# Side-chain changes in a minibinder against a Ditrysia decarboxylase

The starting design was a 92-residue minibinder that laid its second helix across loops and short helical stretches near the N-terminus of its target, 2-oxo-4-hydroxy-4-carboxy-5-ureidoimidazoline decarboxylase from Ditrysia. All structures and binding effects described here were computed, not measured.

Target sequence: MSFLLTYTMSFLLNISQVNALSDERFEYVFRNVIELYPAAAIEVGKKRPFNNSTELCAAFDNYLEELSTAEKNKVFKFHPDLAGKISQMGELTPESTKEQNSAGLNQLNSEQKSLINHYNESYKEKFGFPFIVCARENKVASILEGLQIRLKNSSFQEYQTALNEVKKICRYRIYDIVDEN

Starting binder: QTKEELIEELEQVIKNFIKNMKSYLKQFEALTKEFVKTYKELEKKGGSKEGEKEMEEFLDKMEEKFVSVLDKVQDTYKLSFIDVSMLLRKLQ

A model of the two together, with the target as the first chain:
């Protein structure tokens, strides 16, 4: 009686299926969980098997933490500006497009666009990398507020904050691929 | 890797997908025949506790077999989609 009500077809991989992927398939599937940084997928794939999706996410977190300062800076710089030129030209990755759309950044009025562009430039001038926030957890108002607050951080604090936001983005992207269990 | 080699790989992935789906279709057809035949036989035993228990056990077994084939379909779909997507990107 209950089997038809509980059975679903899923496109998501379970952890056993993730572990069974060839190196080439794993690299392909996870290529953009860290934006435009496929080296992460190559190295994390070597650490299989994982016991669950939490361990998979932790492996990407650890990869990011173990990067040198120069490598972390490179990872940050690959992230697109929120509502920037790349977004306006339709040149975002599919993952970044979904994320910016979820925050409403594709529906800004002229004043909001001008304000966000001003803050994006101020942030990059101060810190040397784009403003990074997990757009799936935010809307236009909270992004604008976050820009104002984080502009006041020291560079040391902001490096850590940006890294934490990259980890959140990565985790959401992993769970677009893998079941949470 | 040449474009010709990639096209041959894509063709093989598609051929294997079709072969697997045809096999799963045959498995569903066999399960349907088993279900119809055995259900009718067990229905004749209706009205006793032994017959009702036997029917319940049969229905549970058939559910398990049906889900097993659905799992194979799902697994094949996931891997074939990855391979096709990967090969199409390489051809781009």
């Amino acid at each position: 009686m209950s089997f038809l009500l509980t059975y679903t077809m899923s496109f998501l991989l379970n952890i056993s299926q993730v572990n069974a992927l060839s190196d080439e398939r794993f690299e392909y599937v996870f290529r953009n969980v860290i934006e435009l940084y496929p080296a992460a997928a190559i190295e994390v794939g070597k650490k299989r098997p994982f016991n669950n999706s939490t361990e998979l996410c932790a492996a990407f977190d650890n990869y990011l933490e173990e990067l040198s300062t120069a490598e972390k800076n490179k990872v940050f710089k690959f992230h697109p500006d929120l509502a920037g030129k790349i977004s306006q030209m339709g040149e975002l990755t599919p993952e970044s497009t979904k994320e910016q759309n979820s925050a409403g950044l594709n529906q800004l009025n002229s004043e909001q666009k001008s304000l966000i562009n001003h803050y994006n430039e101020s942030y990059k001038e101060k810190f040397g990398f784009p403003f990074i926030v997990c757009a799936r957890e935010n809307k236009v108002a909270s992004i604008l507020e976050g820009l104002q607050i984080r502009l006041k951080n020291s560079s040391f604090q902001e490096y850590q904050t940006a890294l934490n936001e990259v980890k959140k983005i990565c985790r959401y992207r992993i769970y677009d691929i893998v079941d949470e269990n | 890797q040449t474009k010709e080699e990639l096209i041959e790989e894509l063709e093989q992935v598609i051929k294997n997908f079709i072969k697997n789906m045809k096999s799963y279709l045959k498995q569903f057809e066999a399960l349907t025949k088993e279900f119809v035949k055995t259900y009718k036989e067990l229905e004749k035993k209706g009205g006793s506790k032994e017959g009702e228990k036997e029917m319940e056990e049969f229905l549970d077994k058939m559910e398990e077999k049906f889900v097993s084939v659905l799992d194979k379909v799902q697994d094949t779909y996931k891997l074939s989609f990855i391979d096709v997507s990967m090969l199409l990107r390489k051809l781009q």

At one end, binder E63 and F66 rested against target F3, followed by binder V67, L70, D71 and Q74 around target Y7. In the middle, binder K78 lay against target F11 and L13 and hydrogen-bonded to target Q17 and the L12 backbone. Farther along, binder I82 met target R25 and V29, while binder S85, M86 and R89 surrounded target Y28. Binder D83 and K90 formed salt bridges with target R25 and E24, respectively.

Each candidate was made by changing the incumbent, meaning the best binder so far, and was compared with it.

## 1. D75→S and I82→F

With D75→S and I82→F, the modelled interface deteriorated sharply. Binder D75 had hydrogen-bonded to target Q17, and I82 had fitted against target R25 and V29. The candidate could not be placed reliably, so a lost bond and an oversized ring are only possible explanations. The starting design stayed.

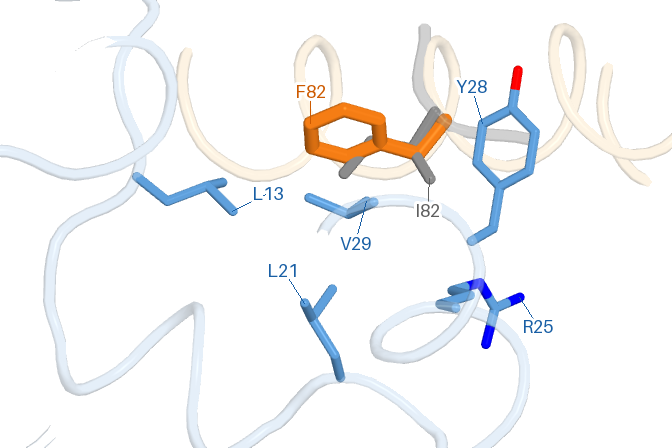
I82→F beside target L13, L21, R25, Y28 and V29, with the old side chain gray, the new one orange and target residues blue. In every panel, a dashed line is a polar contact in that particular model; the description keeps to bonds found in a majority of the models.

## 2. M86→H and R89→Q

The pair M86→H and R89→Q was predicted to be neutral and was not kept. Histidine retained methionine's contacts with target E24 and Y28. Glutamine stayed against target Y28 and removed a positive charge near target R31, but that brought no net gain in this pairing.

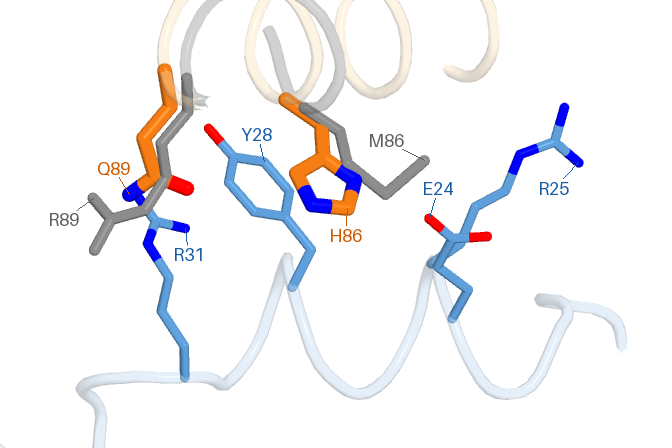
M86→H and R89→Q with target E24, R25, Y28 and R31.

## 3. V67→A and L70→Q

Combining V67→A with L70→Q left the modelled interface about level, so the incumbent stood. Both positions lost steady contact with target Y7, and binder Q74 lost its hydrogen bond to that tyrosine. These contacts apparently contributed little.

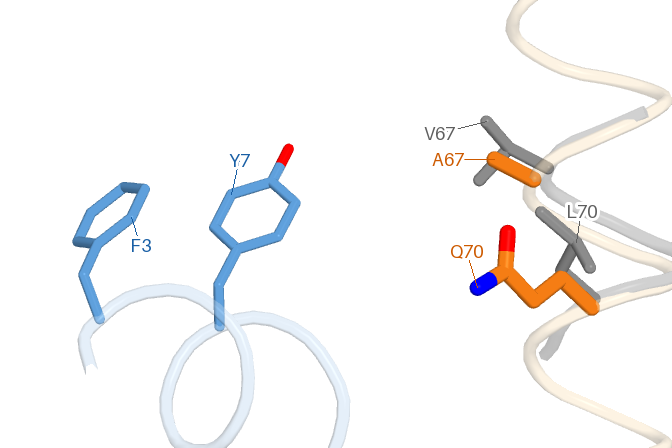
V67→A and L70→Q near target F3 and Y7.

## 4. D71→E and Y77→S

For D71→E with Y77→S, the prediction was neutral, and neither was adopted. Glutamate leaned on target Y7 where aspartate had hydrogen-bonded, and serine still reached target F11. Binder L70 and Q74 also lost bonds to target Y7, perhaps offset by new ones from binder E63 to target S2 and from binder K78 to the target S10 backbone.

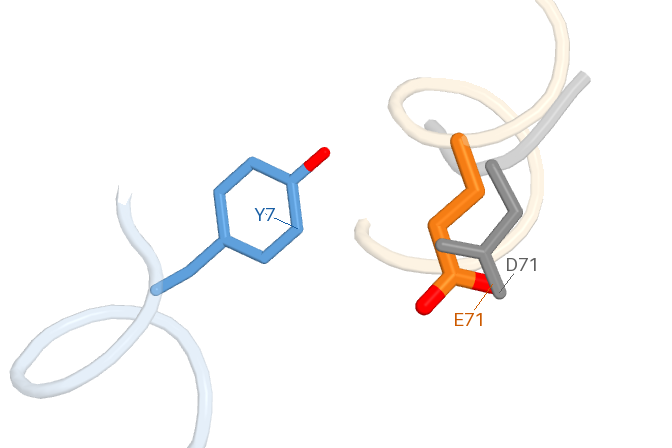
D71→E next to target Y7.

## 5. L70→A

On its own, L70→A was predicted to be neutral. Alanine still touched target Y7, although the backbone hydrogen bonds to it from binder positions 70 and 71 disappeared. Binder K78 gained a bond to the target S10 backbone. Leucine stayed, but its bulk seemed dispensable.

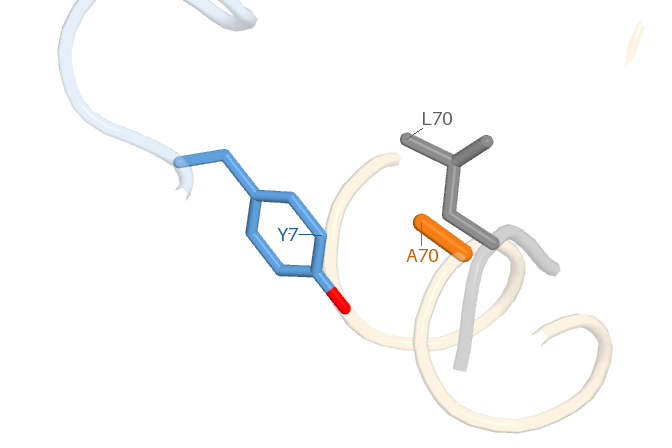
L70→A next to target Y7.

## 6. E63→D and S85→Y

Together, E63→D and S85→Y were predicted to be strongly deleterious and were discarded. Binder E63 had bonded to the target F3 backbone, while S85 had nestled against target Y28 and hydrogen-bonded to it. No dependable arrangement emerged for the candidate. Tyrosine may have been too large for the serine's place, though the pair did not isolate that.

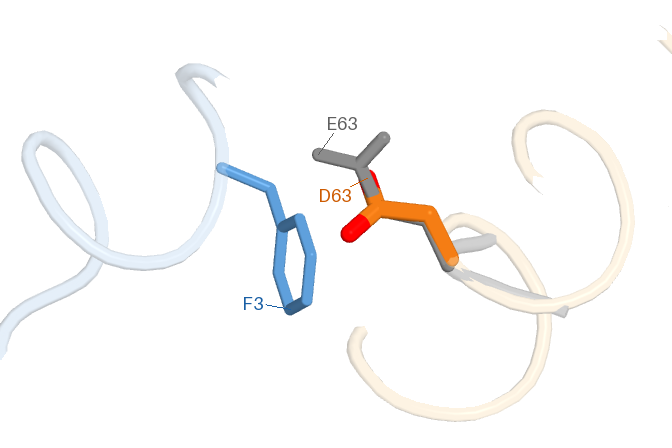
E63→D near target F3, with the candidate overlaid on the earlier design's pose.

## 7. F66→Y and D83→Y

The modelled interface deteriorated with F66→Y and D83→Y, leaving the incumbent in place. Position 66 lost its contact with target F3. Binder Y83 lay against target R25, but an uncharged ring cannot replace a salt bridge, and binder S85 also lost a hydrogen bond to target Y28. Any of these losses could have contributed.

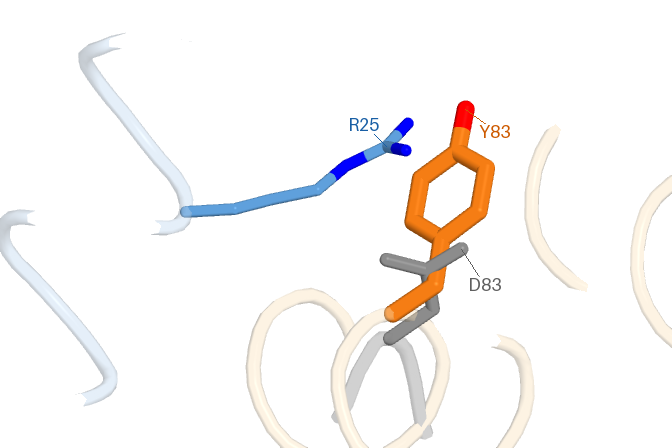
D83→Y beside target R25.

## 8. R89→Y

The modelled interface improved with R89→Y, and this candidate became the incumbent. Arginine had touched target Y28 while holding its positive charge close to target R31. Tyrosine kept the Y28 contact without that repulsion. Since glutamine had also removed the charge in candidate 2 without a net gain, the aromatic ring may have helped too.

The gain came despite lost hydrogen bonds from binder E63 to the target F3 backbone, and from binder Q74 and the D71 backbone to target Y7.

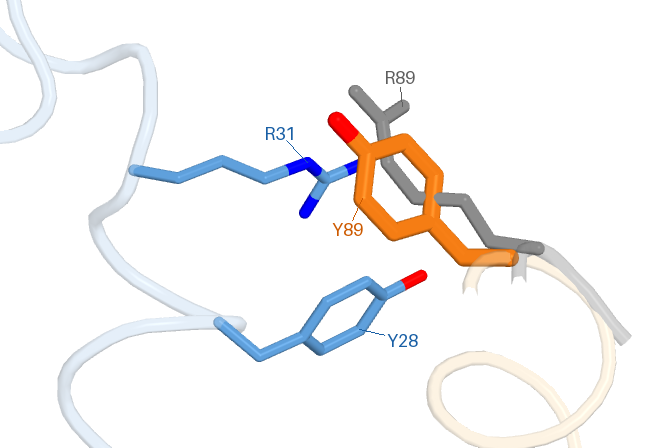
R89→Y with target Y28 and R31.

## 9. L59→D and L79→I

L59→D plus L79→I was predicted to be beneficial, and both were carried forward. Neither residue at position 59 made steady target contact. Leucine 79 of the binder had only grazed target L21, and isoleucine brushed target R25 as well.

Elsewhere, binder F66 replaced V67 against target F3, binder D71 and Q74 regained their bonds to target Y7, and binder M86 lost contact with target R25. These small rearrangements do not clearly explain the gain or assign it to either change.

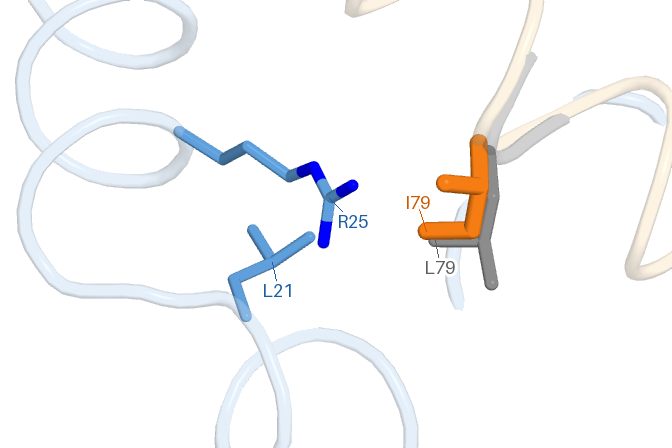
L79→I near target L21 and R25.

## 10. D71→N and Y77→E

After D71→N and Y77→E, the modelled interface was about as good as before, and the incumbent remained. Asparagine gave up the hydrogen bonds to target Y7, while position 77 moved from target F11 to M9. Binder V67 and Q74 also let go of target Y7, and Q74 of target M9, again suggesting a forgiving region.

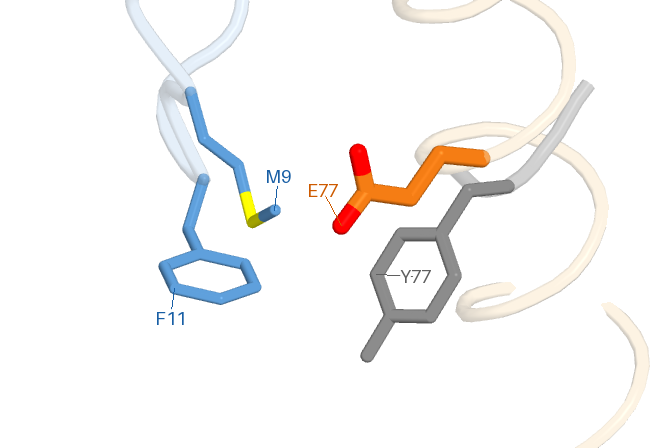
Y77→E with target M9 and F11.

## 11. E63→D

Taken alone, E63→D was predicted to be neutral and was not retained. Aspartate stayed against target F3 and added hydrogen bonds to target S2 and the F3 backbone, while binder V67 replaced F66 on that ring. Extra bonds at a chain end may be worth little because water competes for them. The result also pointed to S85→Y as the likelier problem in candidate 6.

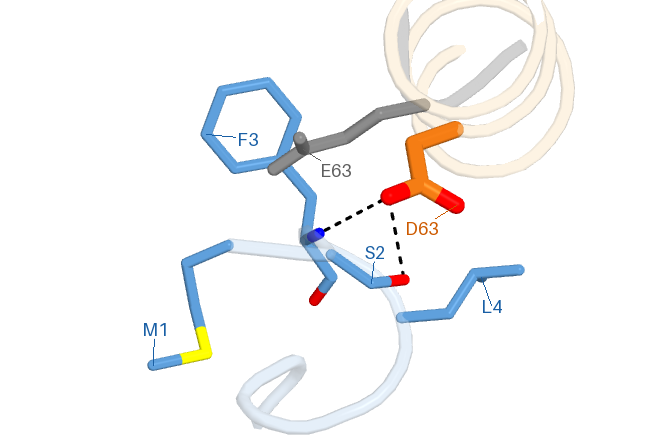
E63→D among target M1, S2, F3 and L4.

## 12. Q74→D and Y77→H

Introducing Q74→D and Y77→H improved the modelled interface, giving a new incumbent. Glutamine had hydrogen-bonded to target Y7 and the S10 backbone. The shorter aspartate kept the contact with target M9 but bonded to target Q17, whose amide can donate to a carboxylate.

Histidine only skimmed target S10 and F11, where tyrosine had rested on F11, and binder D71 lost its backbone bond to target Y7. The new Q17 bond was a plausible source of the gain, though this pair alone could not establish it.

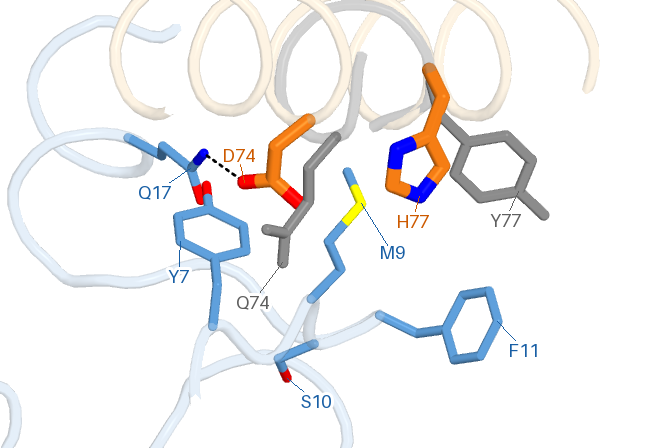
Q74→D and Y77→H with target Y7, M9, S10, F11 and Q17.

## 13. K78→E and I82→T

A large deterioration of the modelled interface followed K78→E and I82→T, and both were dropped. Lysine had bonded to target Q17 and the S10 and L12 backbones while lying across target F11 and L13. Glutamate cannot donate such bonds, and threonine offers target R25 and V29 less nonpolar surface than isoleucine. Either might matter, but the candidate had no trustworthy placement to inspect.

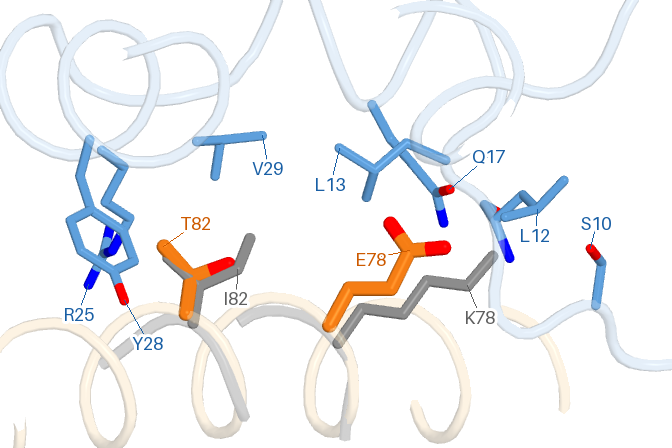
K78→E and I82→T overlaid on the earlier design's pose, with target S10, L12, L13, Q17, R25, Y28 and V29.

## 14. F66→L and K78→R

F66→L with K78→R was predicted to be deleterious, so the incumbent held. Leucine lost phenylalanine's contact with target L4. Arginine kept the target L12 backbone bond, but merely touched Q17 and lost lysine's other contacts. Binder E63 also left target F3, and binder D74 lost its bond to target Q17. Positive charge alone may therefore be insufficient at position 78, although F66→L could share the blame.

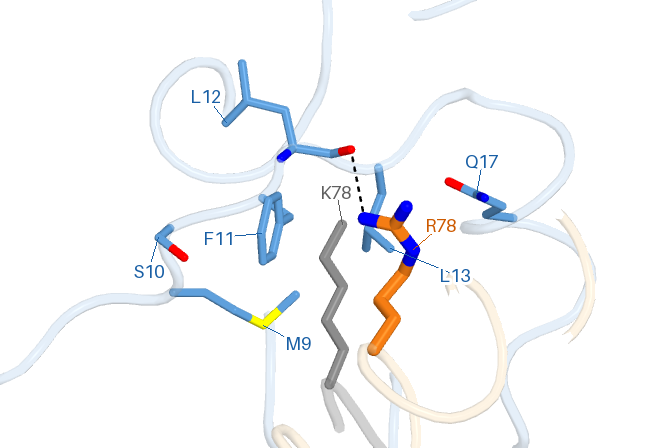
K78→R with target M9, S10, F11, L12, L13 and Q17.

## 15. D74→Q

The reversal D74→Q made the modelled interface deteriorate, and aspartate stayed. Glutamine still touched target M9 but lacked the hydrogen bond to target Q17. Because binder H77 was unchanged, this isolated a predicted benefit of aspartate, probably arising from that bond.

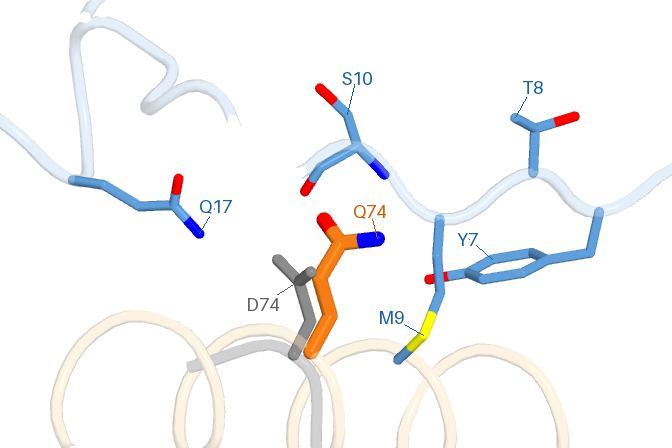
D74→Q near target Y7, T8, M9, S10 and Q17.

## 16. E63→D and Y89→R

Pairing E63→D with Y89→R was predicted to be neutral, and neither was kept. Aspartate retained target F3 and added contact with target M1, including a bond to its backbone. Arginine again lay on target Y28, close to the like charge of target R31. Either aspartate compensated, or tyrosine's advantage was smaller in this background.

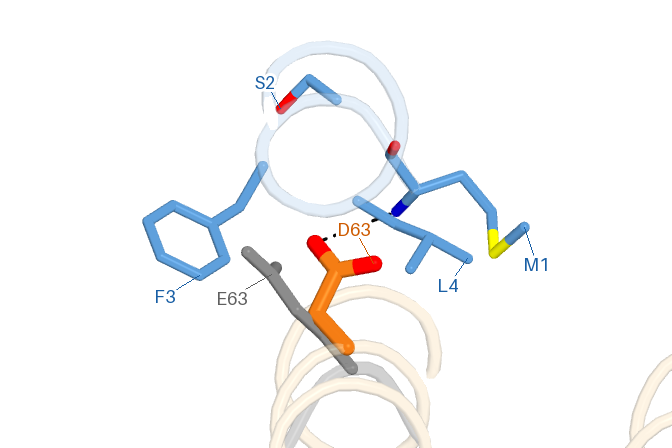
E63→D beside target M1, S2, F3 and L4.

## 17. F35→A and Y89→F

The modelled interface held steady with F35→A and Y89→F, leaving the incumbent unchanged. Position 35, in the binder's first helix, had no steady target contact before or after. Phenylalanine met target Y28 as tyrosine had, suggesting that the hydroxyl at binder position 89 was unnecessary.

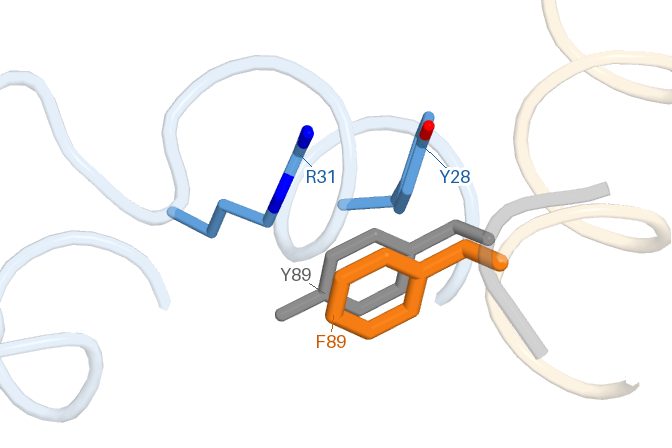
Y89→F with target Y28 and R31.

## 18. K78→L and Y89→Q

K78→L and Y89→Q together were predicted to be strongly deleterious and were rejected. Leucine preserved the nonpolar contacts with target F11 and L13 but none of lysine's hydrogen bonds, and glutamine only grazed target Y28 and R31.

The binder shifted: its F81 reached target Y7, while its E63, L70 and D74 lost their links to target F3, Y7 and Q17, respectively. Glutamine at position 89 had been tolerated in candidate 2, making the loss of lysine the likelier cause.

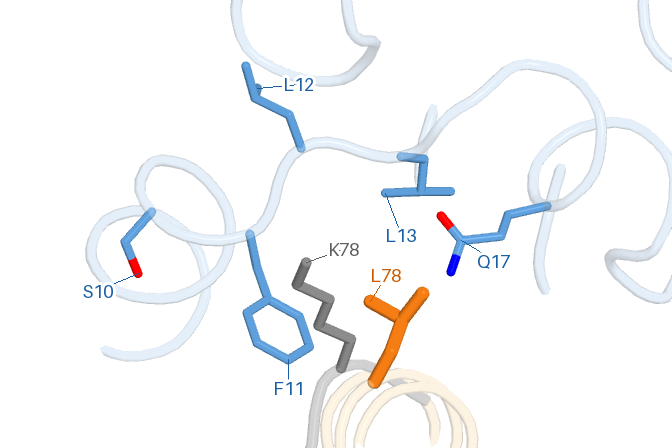
K78→L with target S10, F11, L12, L13 and Q17.

## The resulting design and what the target wants

The best design was candidate 12, which carried L59→D, Q74→D, Y77→H, L79→I and R89→Y. Its modelled interface was far better than the starting one and was predicted with confidence. In this complex, binder D59 hydrogen-bonded to the target M1 backbone and binder I79 rested against target R25.

Final binder: QTKEELIEELEQVIKNFIKNMKSYLKQFEALTKEFVKTYKELEKKGGSKEGEKEMEEFDDKMEEKFVSVLDKVDDTHKISFIDVSMLLYKLQ

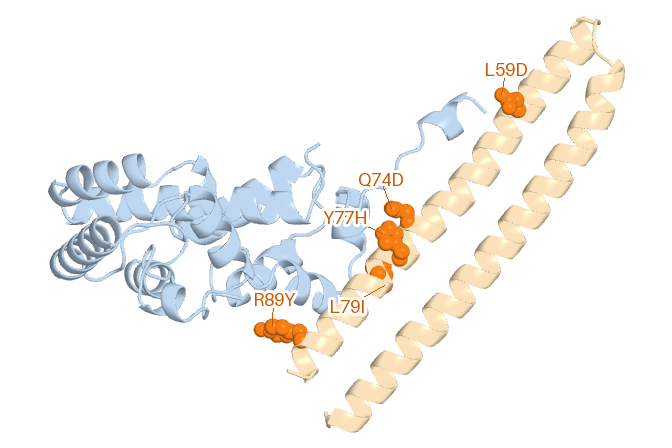
The whole final complex, with the target pale blue, the binder pale orange and side chains that differ from the start as orange spheres.

The predictions favor a helix anchored at the target's S10 to L13 loop and Q17. Lysine appears to suit binder position 78 because it combines a nonpolar stem with a tip that donates hydrogen bonds. Every candidate replacing it fared worse, though each carried a second change. At binder position 74, aspartate is favored over glutamine, joining binder D75 and K78 around target Q17.

Along the target's E24 to V29 stretch, the predictions favor keeping a medium-sized hydrophobic residue at binder position 82, an acid at 83 for target R25, and a small polar residue at 85 for target Y28. That evidence also comes from paired changes, as does the case for keeping binder F66 and the D59 and I79 combination. An uncharged aromatic residue at binder position 89 suits target Y28 and the neighboring R31, though its advantage may depend on context.

Binder positions 63, 67, 70, 71 and 77 tolerated substitution, even when hydrogen bonds to target Y7 were lost. The predictions argue mainly against replacing binder K78, putting bulky rings at 82 or 85, and giving up the polar links to target Q17 and R25.